# Minibinder variants against a HigA family antidote protein

The target is an addiction module antidote protein of the HigA family, from Enterobacterales.

Target sequence: MDTIKREPTTVGEMLTEEFLKPLDMSQEFFGQKLGMSRKVINQICTDKRRLTFDEAVNMAILLNTDPDFWINVQAAHDRWQARQEINKRIDNGVQPLFKAAHI

Starting binder sequence: ESAYRVLRIRLEEVLKENPSLEDYKRRAREIYREVQKEQGEDVDFDVFEDFLRFLFRLAEIRRAAQ

Folding the sequences together gives this model.
Amino acid sequence: MDTIKREPTTVGEMLTEEFLKPLDMSQEFFGQKLGMSRKVINQICTDKRRLTFDEAVNMAILLNTDPDFWINVQAAHDRWQARQEINKRIDNGVQPLFKAAHI
Amino acid sequence: ESAYRVLRIRLEEVLKENPSLEDYKRRAREIYREVQKEQGEDVDFDVFEDFLRFLFRLAEIRRAAQ
Repeated sequence: MDTIKREPTTVGEMLTEEFLKPLDMSQEFFGQKLGMSRKVINQICTDKRRLTFDEAVNMAILLNTDPDFWINVQAAHDRWQARQEINKRIDNGVQPLFKAAHI
Repeated sequence: ESAYRVLRIRLEEVLKENPSLEDYKRRAREIYREVQKEQGEDVDFDVFEDFLRFLFRLAEIRRAAQ
């Protein structure tokens, strides 16, 4: 079996599939509670917009999650994406200042 | 289907038994290991820990309301 790790859940996927849908909340209603337009909520839900610090904190308050939950969701996906991006850029000729072998 | 969809379903089944927080956490971590292996998805441990606590609190709120 291939052991290549899959892309982790995004902020938009987590919010939509595990919070809004199970709680029967529309993007419009959620936006009203956060003081944000439905357009901005849709951008977050479709991963076209990153969460700011304030947005992540406000979402944690509204949804009664731990304070760092949304920060951690975004960071987990960022870590995966960074690994993909680094490999791509090295493959395209970017070289590190130090090779792991002499450390 | 995402690993968090599978996790939520299995954790909600555990929560129907109205376990103590300690028993829930222990069983949740067993489920985490199983799902991580089954799905091949990298489930971040810190996110998982926050998610399991959220589900526990939600279950408490729902029991208290109805």

All structures and binding outcomes here come from computational prediction, and none has been measured.

## 1. Tyrosine 4 to lysine, arginine 5 to tyrosine

In the binder's first helix, Tyr4 rests on target Thr9, Met14 and Glu18, and the backbone of Arg5 hydrogen-bonds to that glutamate. Predicted binding is far weaker than for the starting design, which remains the baseline. No reliable binding arrangement emerges. Losing the ring over target Met14 may contribute, but the mutations are not separated.

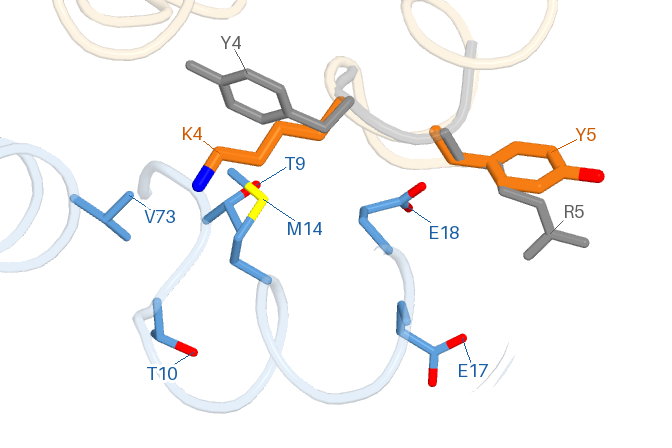
Tyrosine 4 to lysine and arginine 5 to tyrosine, overlaid on the earlier pose near target Thr9, Met14 and Glu18, with old side chains gray, new ones orange and target residues blue. Here and below, any dashes link polar atoms that lie close in one sampled model; the description keeps to bonds found in a majority of the models.

## 2. Valine 47 to lysine, arginine 53 to histidine

In the binder's third helix, Val47 sits against target Phe69, Asn72 and Val73, while Arg53 forms a salt bridge with target Asp66. The pair is predicted to diminish binding sharply and is dropped. The complex cannot be modelled with confidence. A long, charged lysine plausibly suits this largely hydrophobic patch poorly.

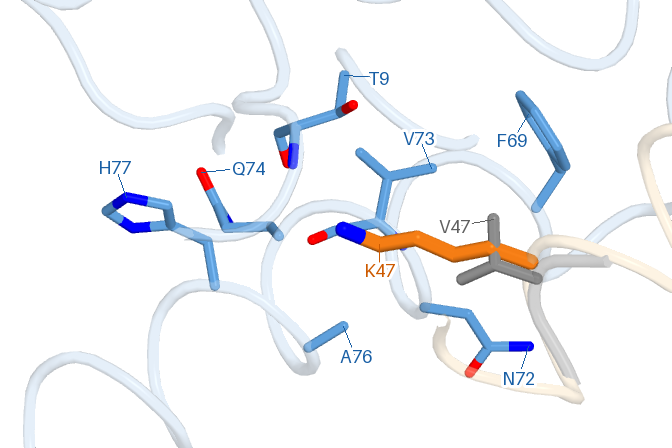
Valine 47 to lysine, overlaid on the earlier pose near target Phe69, Asn72 and Val73.

## 3. Tyrosine 4 to alanine

This mutation removes the binder ring that covers target Thr9, Met14 and Glu18. Predicted binding is much weaker, and the baseline stays. With no dependable placement for the variant, the starting design appears to rely on this ring.

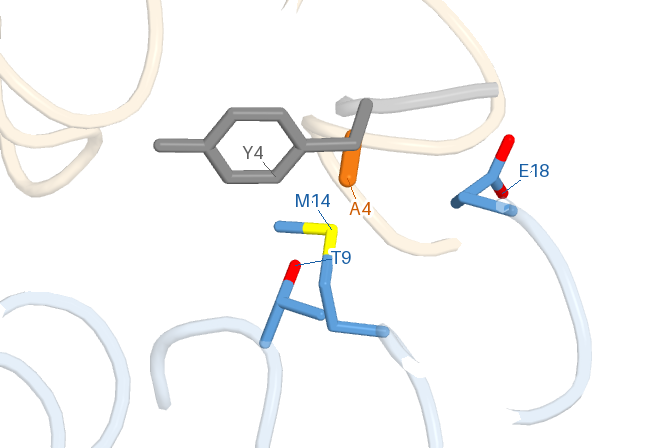
Tyrosine 4 to alanine, with target Thr9, Met14 and Glu18.

## 4. Glutamate 1 to alanine, phenylalanine 54 to tryptophan

The binder's terminal Glu1 only grazes target Arg6, while Phe54, in the third helix, lies on target Phe19 and Thr65. Together the mutations are predicted to boost binding, giving a new baseline.

Trp54 keeps the old contacts, reaches target Leu23 and hydrogen-bonds to the backbone of target Leu63. Ala1 merely brushes target Glu13. The larger ring and its NH donor offer a likely explanation, though neither mutation is tested alone.

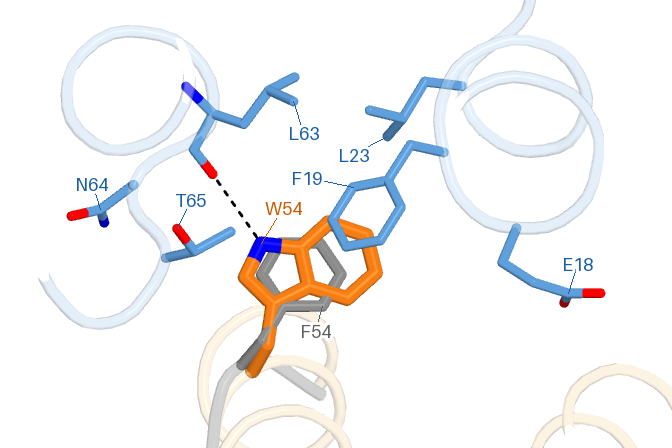
Phenylalanine 54 to tryptophan, with target Phe19, Leu23, Leu63 and Thr65.

## 5. Arginine 5 to histidine, glutamate 41 to valine

In the baseline, binder Arg5 pairs with target Glu17 and makes its backbone bond to target Glu18. Glu41, in a binder loop, touches target Pro8 and hydrogen-bonds to the backbone of target Thr9. Predicted binding is stronger, and both mutations are carried forward.

His5 gives up the salt bridge, keeps the backbone bond and adds a side-chain bond to target Glu18. Val41 nestles against target Arg6 and Pro8, where a nonpolar group may fit better than a carboxylate. Either change could account for the gain.

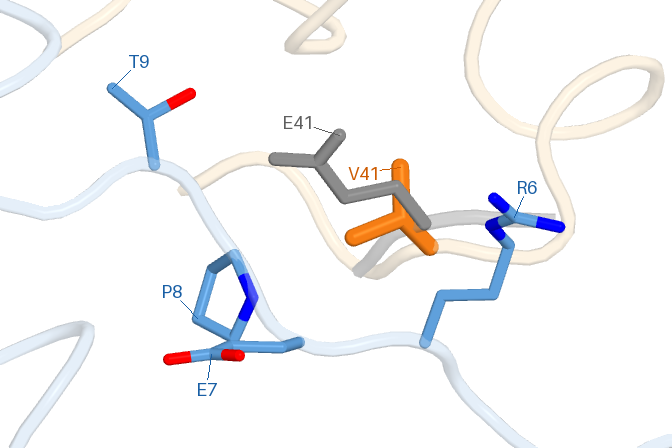
Glutamate 41 to valine, with target Arg6, Pro8 and Thr9.

## 6. Aspartate 50 to glycine

Asp50, in the binder's third helix, presses on target Asp66 and Phe69, with its negative charge near both Asp66 and Asp68 of the target. The mutation is predicted to boost binding and joins the baseline.

Gly50 hardly meets the target, and a few contacts elsewhere lapse. Relief of charge repulsion probably outweighs the lost packing.

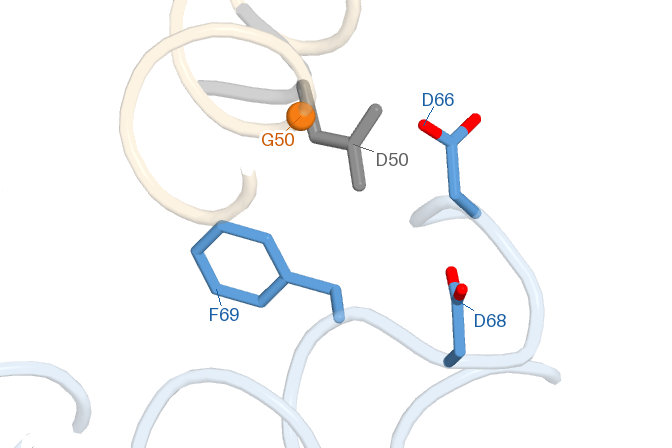
Aspartate 50 to glycine, with target Asp66, Asp68 and Phe69.

## 7. Tyrosine 4 to phenylalanine, valine 41 to leucine

Binder Tyr4 still covers target Thr9, Met14 and Glu18, and binder Val41 leans on target Arg6. Predicted binding weakens, so neither mutation is kept.

Phe4 loses target Thr9, Leu41 only skims the target's N-terminal loop, and binder Asp42 loses its salt bridge to target Lys5. A looser hold on that loop may explain the result.

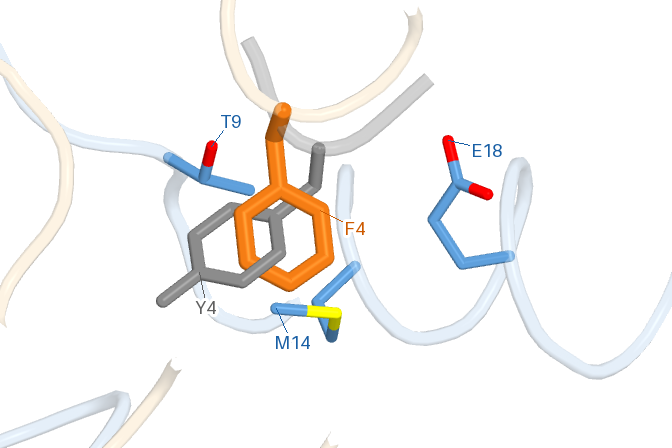
Tyrosine 4 to phenylalanine, with target Thr9, Met14 and Glu18.

## 8. Histidine 5 to lysine

Binder His5 now holds target Glu18 through its backbone. Predicted binding is essentially unchanged, and histidine stays. Lys5 makes the same bond, as expected of a contact that does not use the side chain.

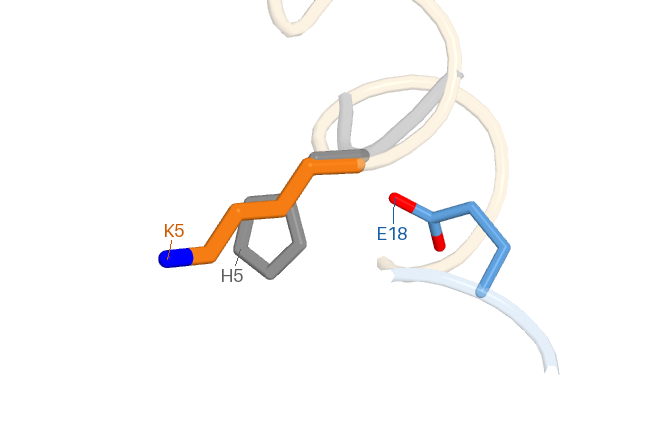
Histidine 5 to lysine, with target Glu18.

## 9. Arginine 8 to lysine

Arg8, in the binder's first helix, forms a salt bridge with target Glu18 and touches target Pro22. The mutation is predicted to diminish binding and is set aside.

Lys8 retains the salt bridge but loses the proline. Elsewhere some contacts appear, while others, including binder Val47 on target Phe69, disappear. Positive charge alone seems insufficient, and arginine's flat end may seat better here.

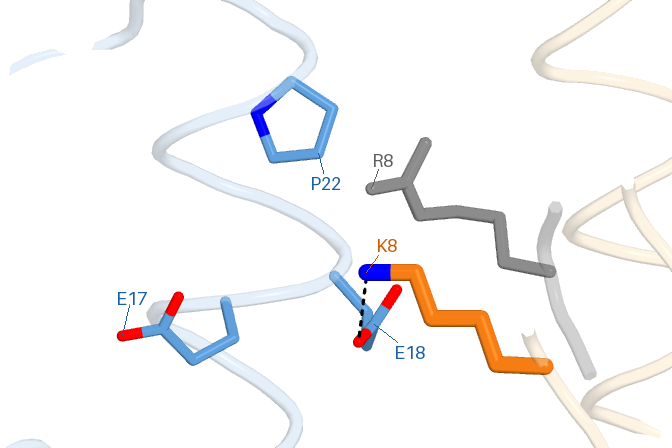
Arginine 8 to lysine, with target Glu17, Glu18 and Pro22.

## 10. Tyrosine 4 to alanine, glycine 40 to asparagine

Binder Tyr4 lies across target Thr9, Met14 and Glu18, while Gly40, in a binder loop, makes only glancing contact with target Ile4, Lys5 and Arg6. Predicted binding is stronger, and this variant becomes the baseline.

Asn40 lies along target Lys5 and hydrogen-bonds to the backbones of target Ile4 and Arg6. Ala4 still touches target Thr9 and Met14, its backbone now bonds to that threonine, and binder Ser2 settles against it too. The same alanine fares badly in variant 3, so context matters. Asn40, the mutations adopted since then, or both may make the ring dispensable.

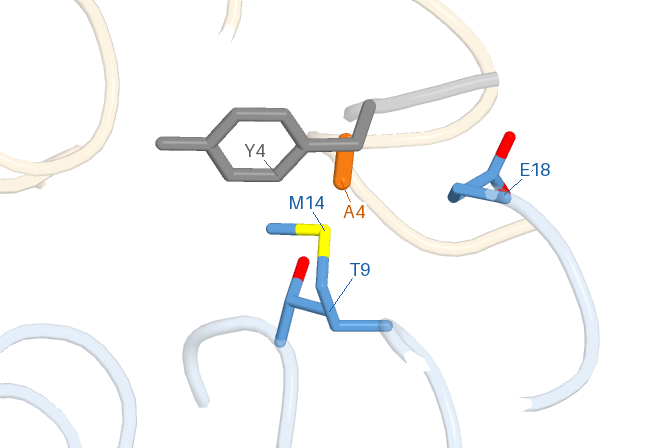
Tyrosine 4 to alanine, with target Thr9, Met14 and Glu18.

## 11. Arginine 8 to isoleucine, valine 47 to phenylalanine

Binder Arg8 pairs with target Glu18, and binder Val47 fits against target Phe69, Asn72 and Val73. Predicted binding falls steeply, and the baseline stands.

No trustworthy complex is obtained. Isoleucine cannot bond to the glutamate through its side chain, and phenylalanine may be too bulky for the valine's site. Either could be responsible.

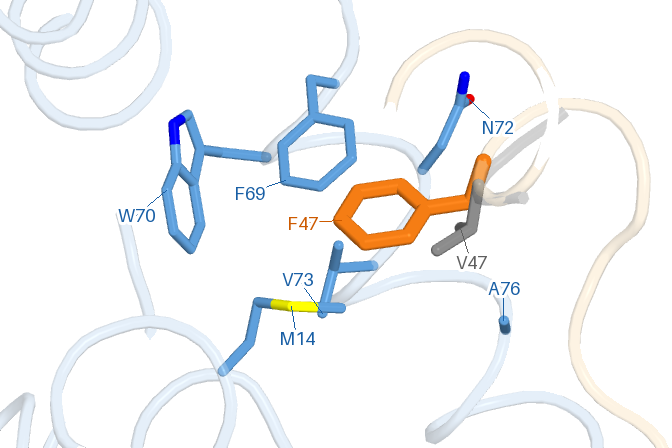
Valine 47 to phenylalanine, overlaid on the earlier pose near target Phe69, Asn72 and Val73.

## 12. Arginine 53 to leucine

Binder Arg53 makes the salt bridge to target Asp66. Predicted binding holds about level, and the baseline keeps arginine. Leu53 has no persistent contact with the target, suggesting that the bridge adds little. This also makes Lys47 the likelier cause of the loss in variant 2.

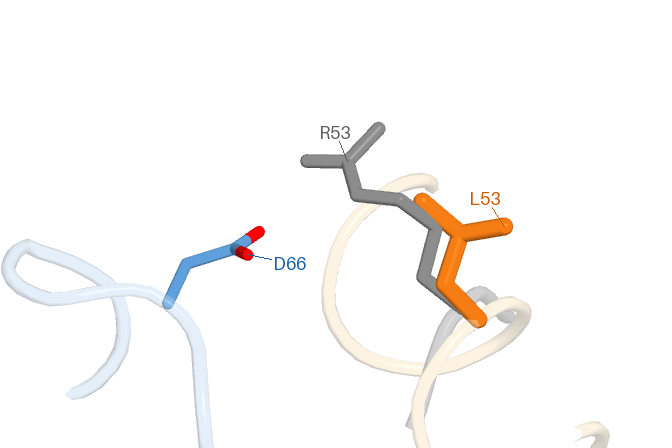
Arginine 53 to leucine, with target Asp66.

## 13. Arginine 8 to histidine

Binder Arg8 both lies against target Glu18 and pairs with its charge. The mutation leaves predicted binding much the same and is not adopted.

His8 hydrogen-bonds to the glutamate and touches target Pro22. Considered alongside lysine, this suggests that a flat hydrogen-bond donor matters more here than a full charge.

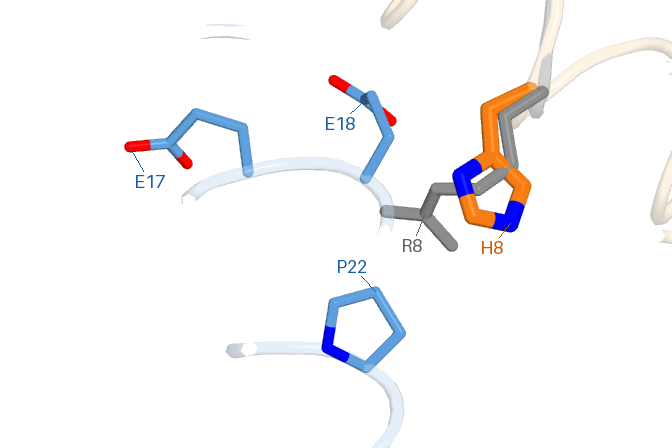
Arginine 8 to histidine, with target Glu17, Glu18 and Pro22.

## 14. Leucine 58 to tryptophan

Leu58, late in the binder's third helix, just reaches target Leu23. Predicted binding shows no real change, so leucine remains. Trp58 makes fuller contact with that residue, but extra packing at this edge apparently brings little.

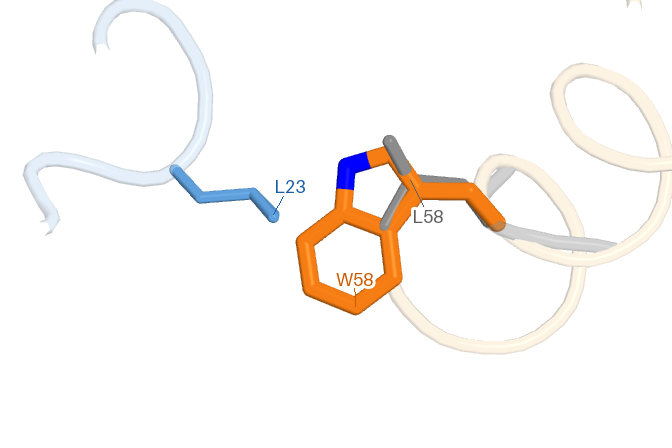
Leucine 58 to tryptophan, with target Leu23.

## 15. Arginine 57 to asparagine

Arg57, in the same binder helix, lightly brushes target Asn64 and Asp66. The variant is on a par with the baseline in predicted binding and is not kept. The shorter Asn57 finds no lasting partner, so the position looks peripheral.

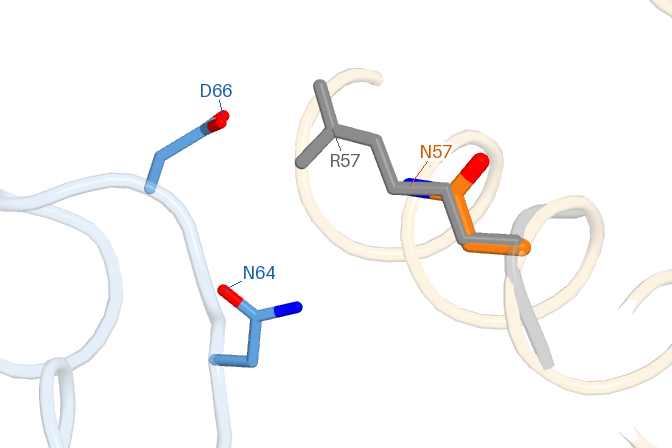
Arginine 57 to asparagine, with target Asn64 and Asp66.

## 16. Alanine 3 to arginine, phenylalanine 51 to leucine

Ala3, in the binder's first helix, grazes target Arg6 and Thr9. Phe51, in the third, sits among target Met14, Glu18, Phe19 and Phe69. These mutations are predicted to diminish binding greatly and are discarded.

Arg3 reaches target Glu7 and Pro8 and forms a salt bridge with target Glu13, while binder Ser2 and Ala4 lose contacts with target Thr9. Leu51 retains only a faint touch on target Phe69. An underfilled hydrophobic center is the likely cause, although the rearranged N-terminus may contribute.

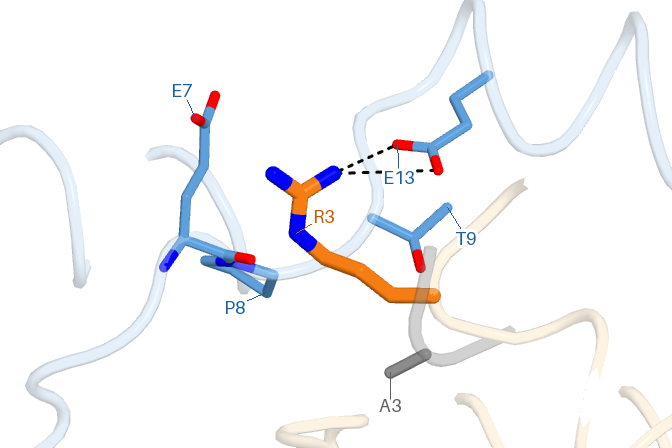
Alanine 3 to arginine, with target Glu7, Pro8, Thr9 and Glu13.

## 17. Alanine 4 to glutamine, valine 41 to glycine

Binder Ala4 bonds through its backbone to target Thr9 and touches target Met14, while binder Val41 rests on target Arg6 and Pro8. Predicted binding is weaker, and the baseline is retained.

Gln4 extends to target Glu18, but the hydrogen bonds from binder positions 2 and 4 to target Thr9 vanish. Gly41 has no side chain to replace the valine's packing. Both changes may loosen the grip on the target's N-terminal loop.

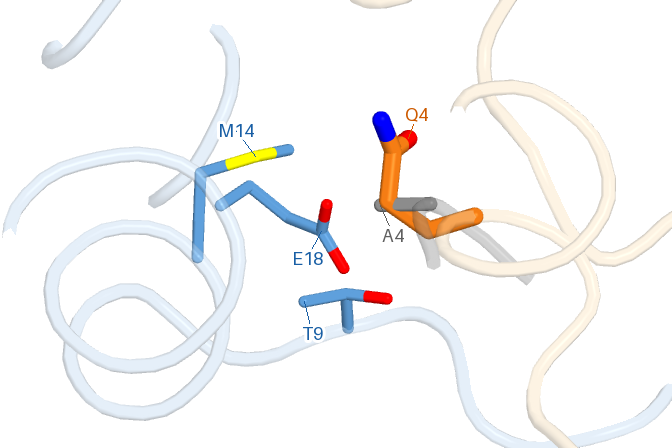
Alanine 4 to glutamine, with target Thr9, Met14 and Glu18.

## 18. Aspartate 42 to glutamine

Asp42, in a binder loop, lies against target Lys5 and forms a salt bridge with it. Predicted binding scarcely moves, and aspartate stays. Gln42 only skims target Lys5, Pro8 and Arg83, so this salt bridge also appears expendable.

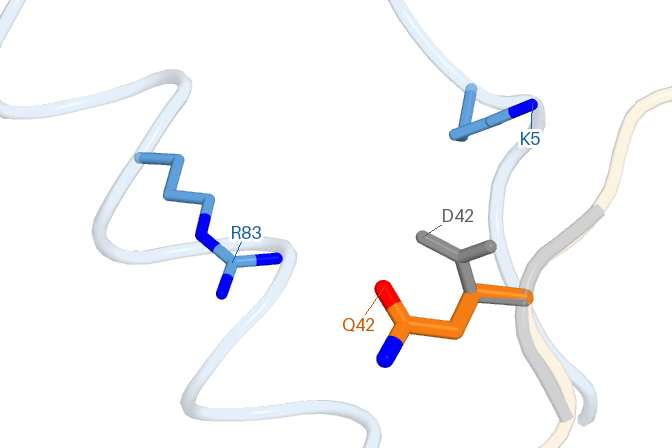
Aspartate 42 to glutamine, with target Lys5 and Arg83.

## 19. Arginine 8 to tryptophan, aspartate 42 to tyrosine

Binder Arg8 and Asp42 form salt bridges with target Glu18 and Lys5, respectively. Predicted binding is far weaker, and neither mutation is carried forward.

Trp8 touches the glutamate without bonding to it, Tyr42 shifts onto target Arg6, Glu7 and Pro8, and binder Ala4 loses contacts with target Thr9 and Met14. Each salt bridge can be replaced singly with little predicted cost, so the bulky rings may be displacing the binder, though losing both bridges could also matter.

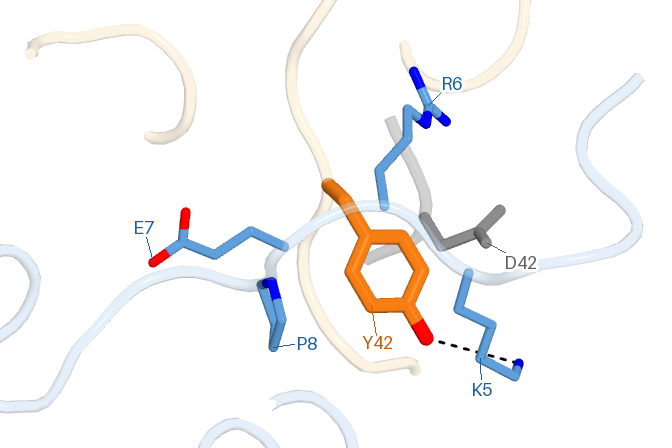
Aspartate 42 to tyrosine, with the old binder overlaid on the new pose near target Lys5, Arg6, Glu7 and Pro8.

## The final design

Variant 10 is the best overall, with a confidently modelled interface and far stronger predicted binding than the start. Its mutations leave Ala1, Ala4, His5, Asn40, Val41, Gly50 and Trp54 in the binder.

Final binder sequence: ASAAHVLRIRLEEVLKENPSLEDYKRRAREIYREVQKEQNVDVDFDVFEGFLRWLFRLAEIRRAAQ

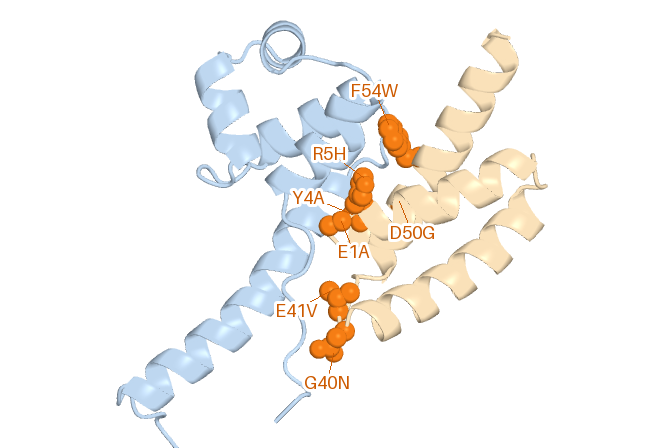
The final complex, with the target pale blue, the binder pale orange and side chains that differ from the start as orange spheres.

## What the target wants from a binder

The predictions favor a hydrophobic center on the binder's third helix: compact Val47 against target Phe69 and Val73, aromatic Phe51 among target Met14, Phe19 and Phe69, and Trp54 reaching target Leu23 and the Leu63 backbone. Evidence for each comes from paired mutations.

Around this center, they favor arginine or histidine at binder position 8, facing target Glu18. Along the target's N-terminal loop, they favor hydrogen bonding from Asn40 and packing from Val41. Binder position 4 prefers tyrosine in the starting design but accepts alanine in the final setting. Positions 5, 42, 53, 57 and 58 each tolerate a single substitution with little predicted effect.

The predictions argue against an acidic residue at binder position 50, beside target Asp66 and Asp68, and against lysine at position 8. Less directly, they discourage charge or bulk at 47, a smaller side chain at 51, and large rings at 8 and 42 together.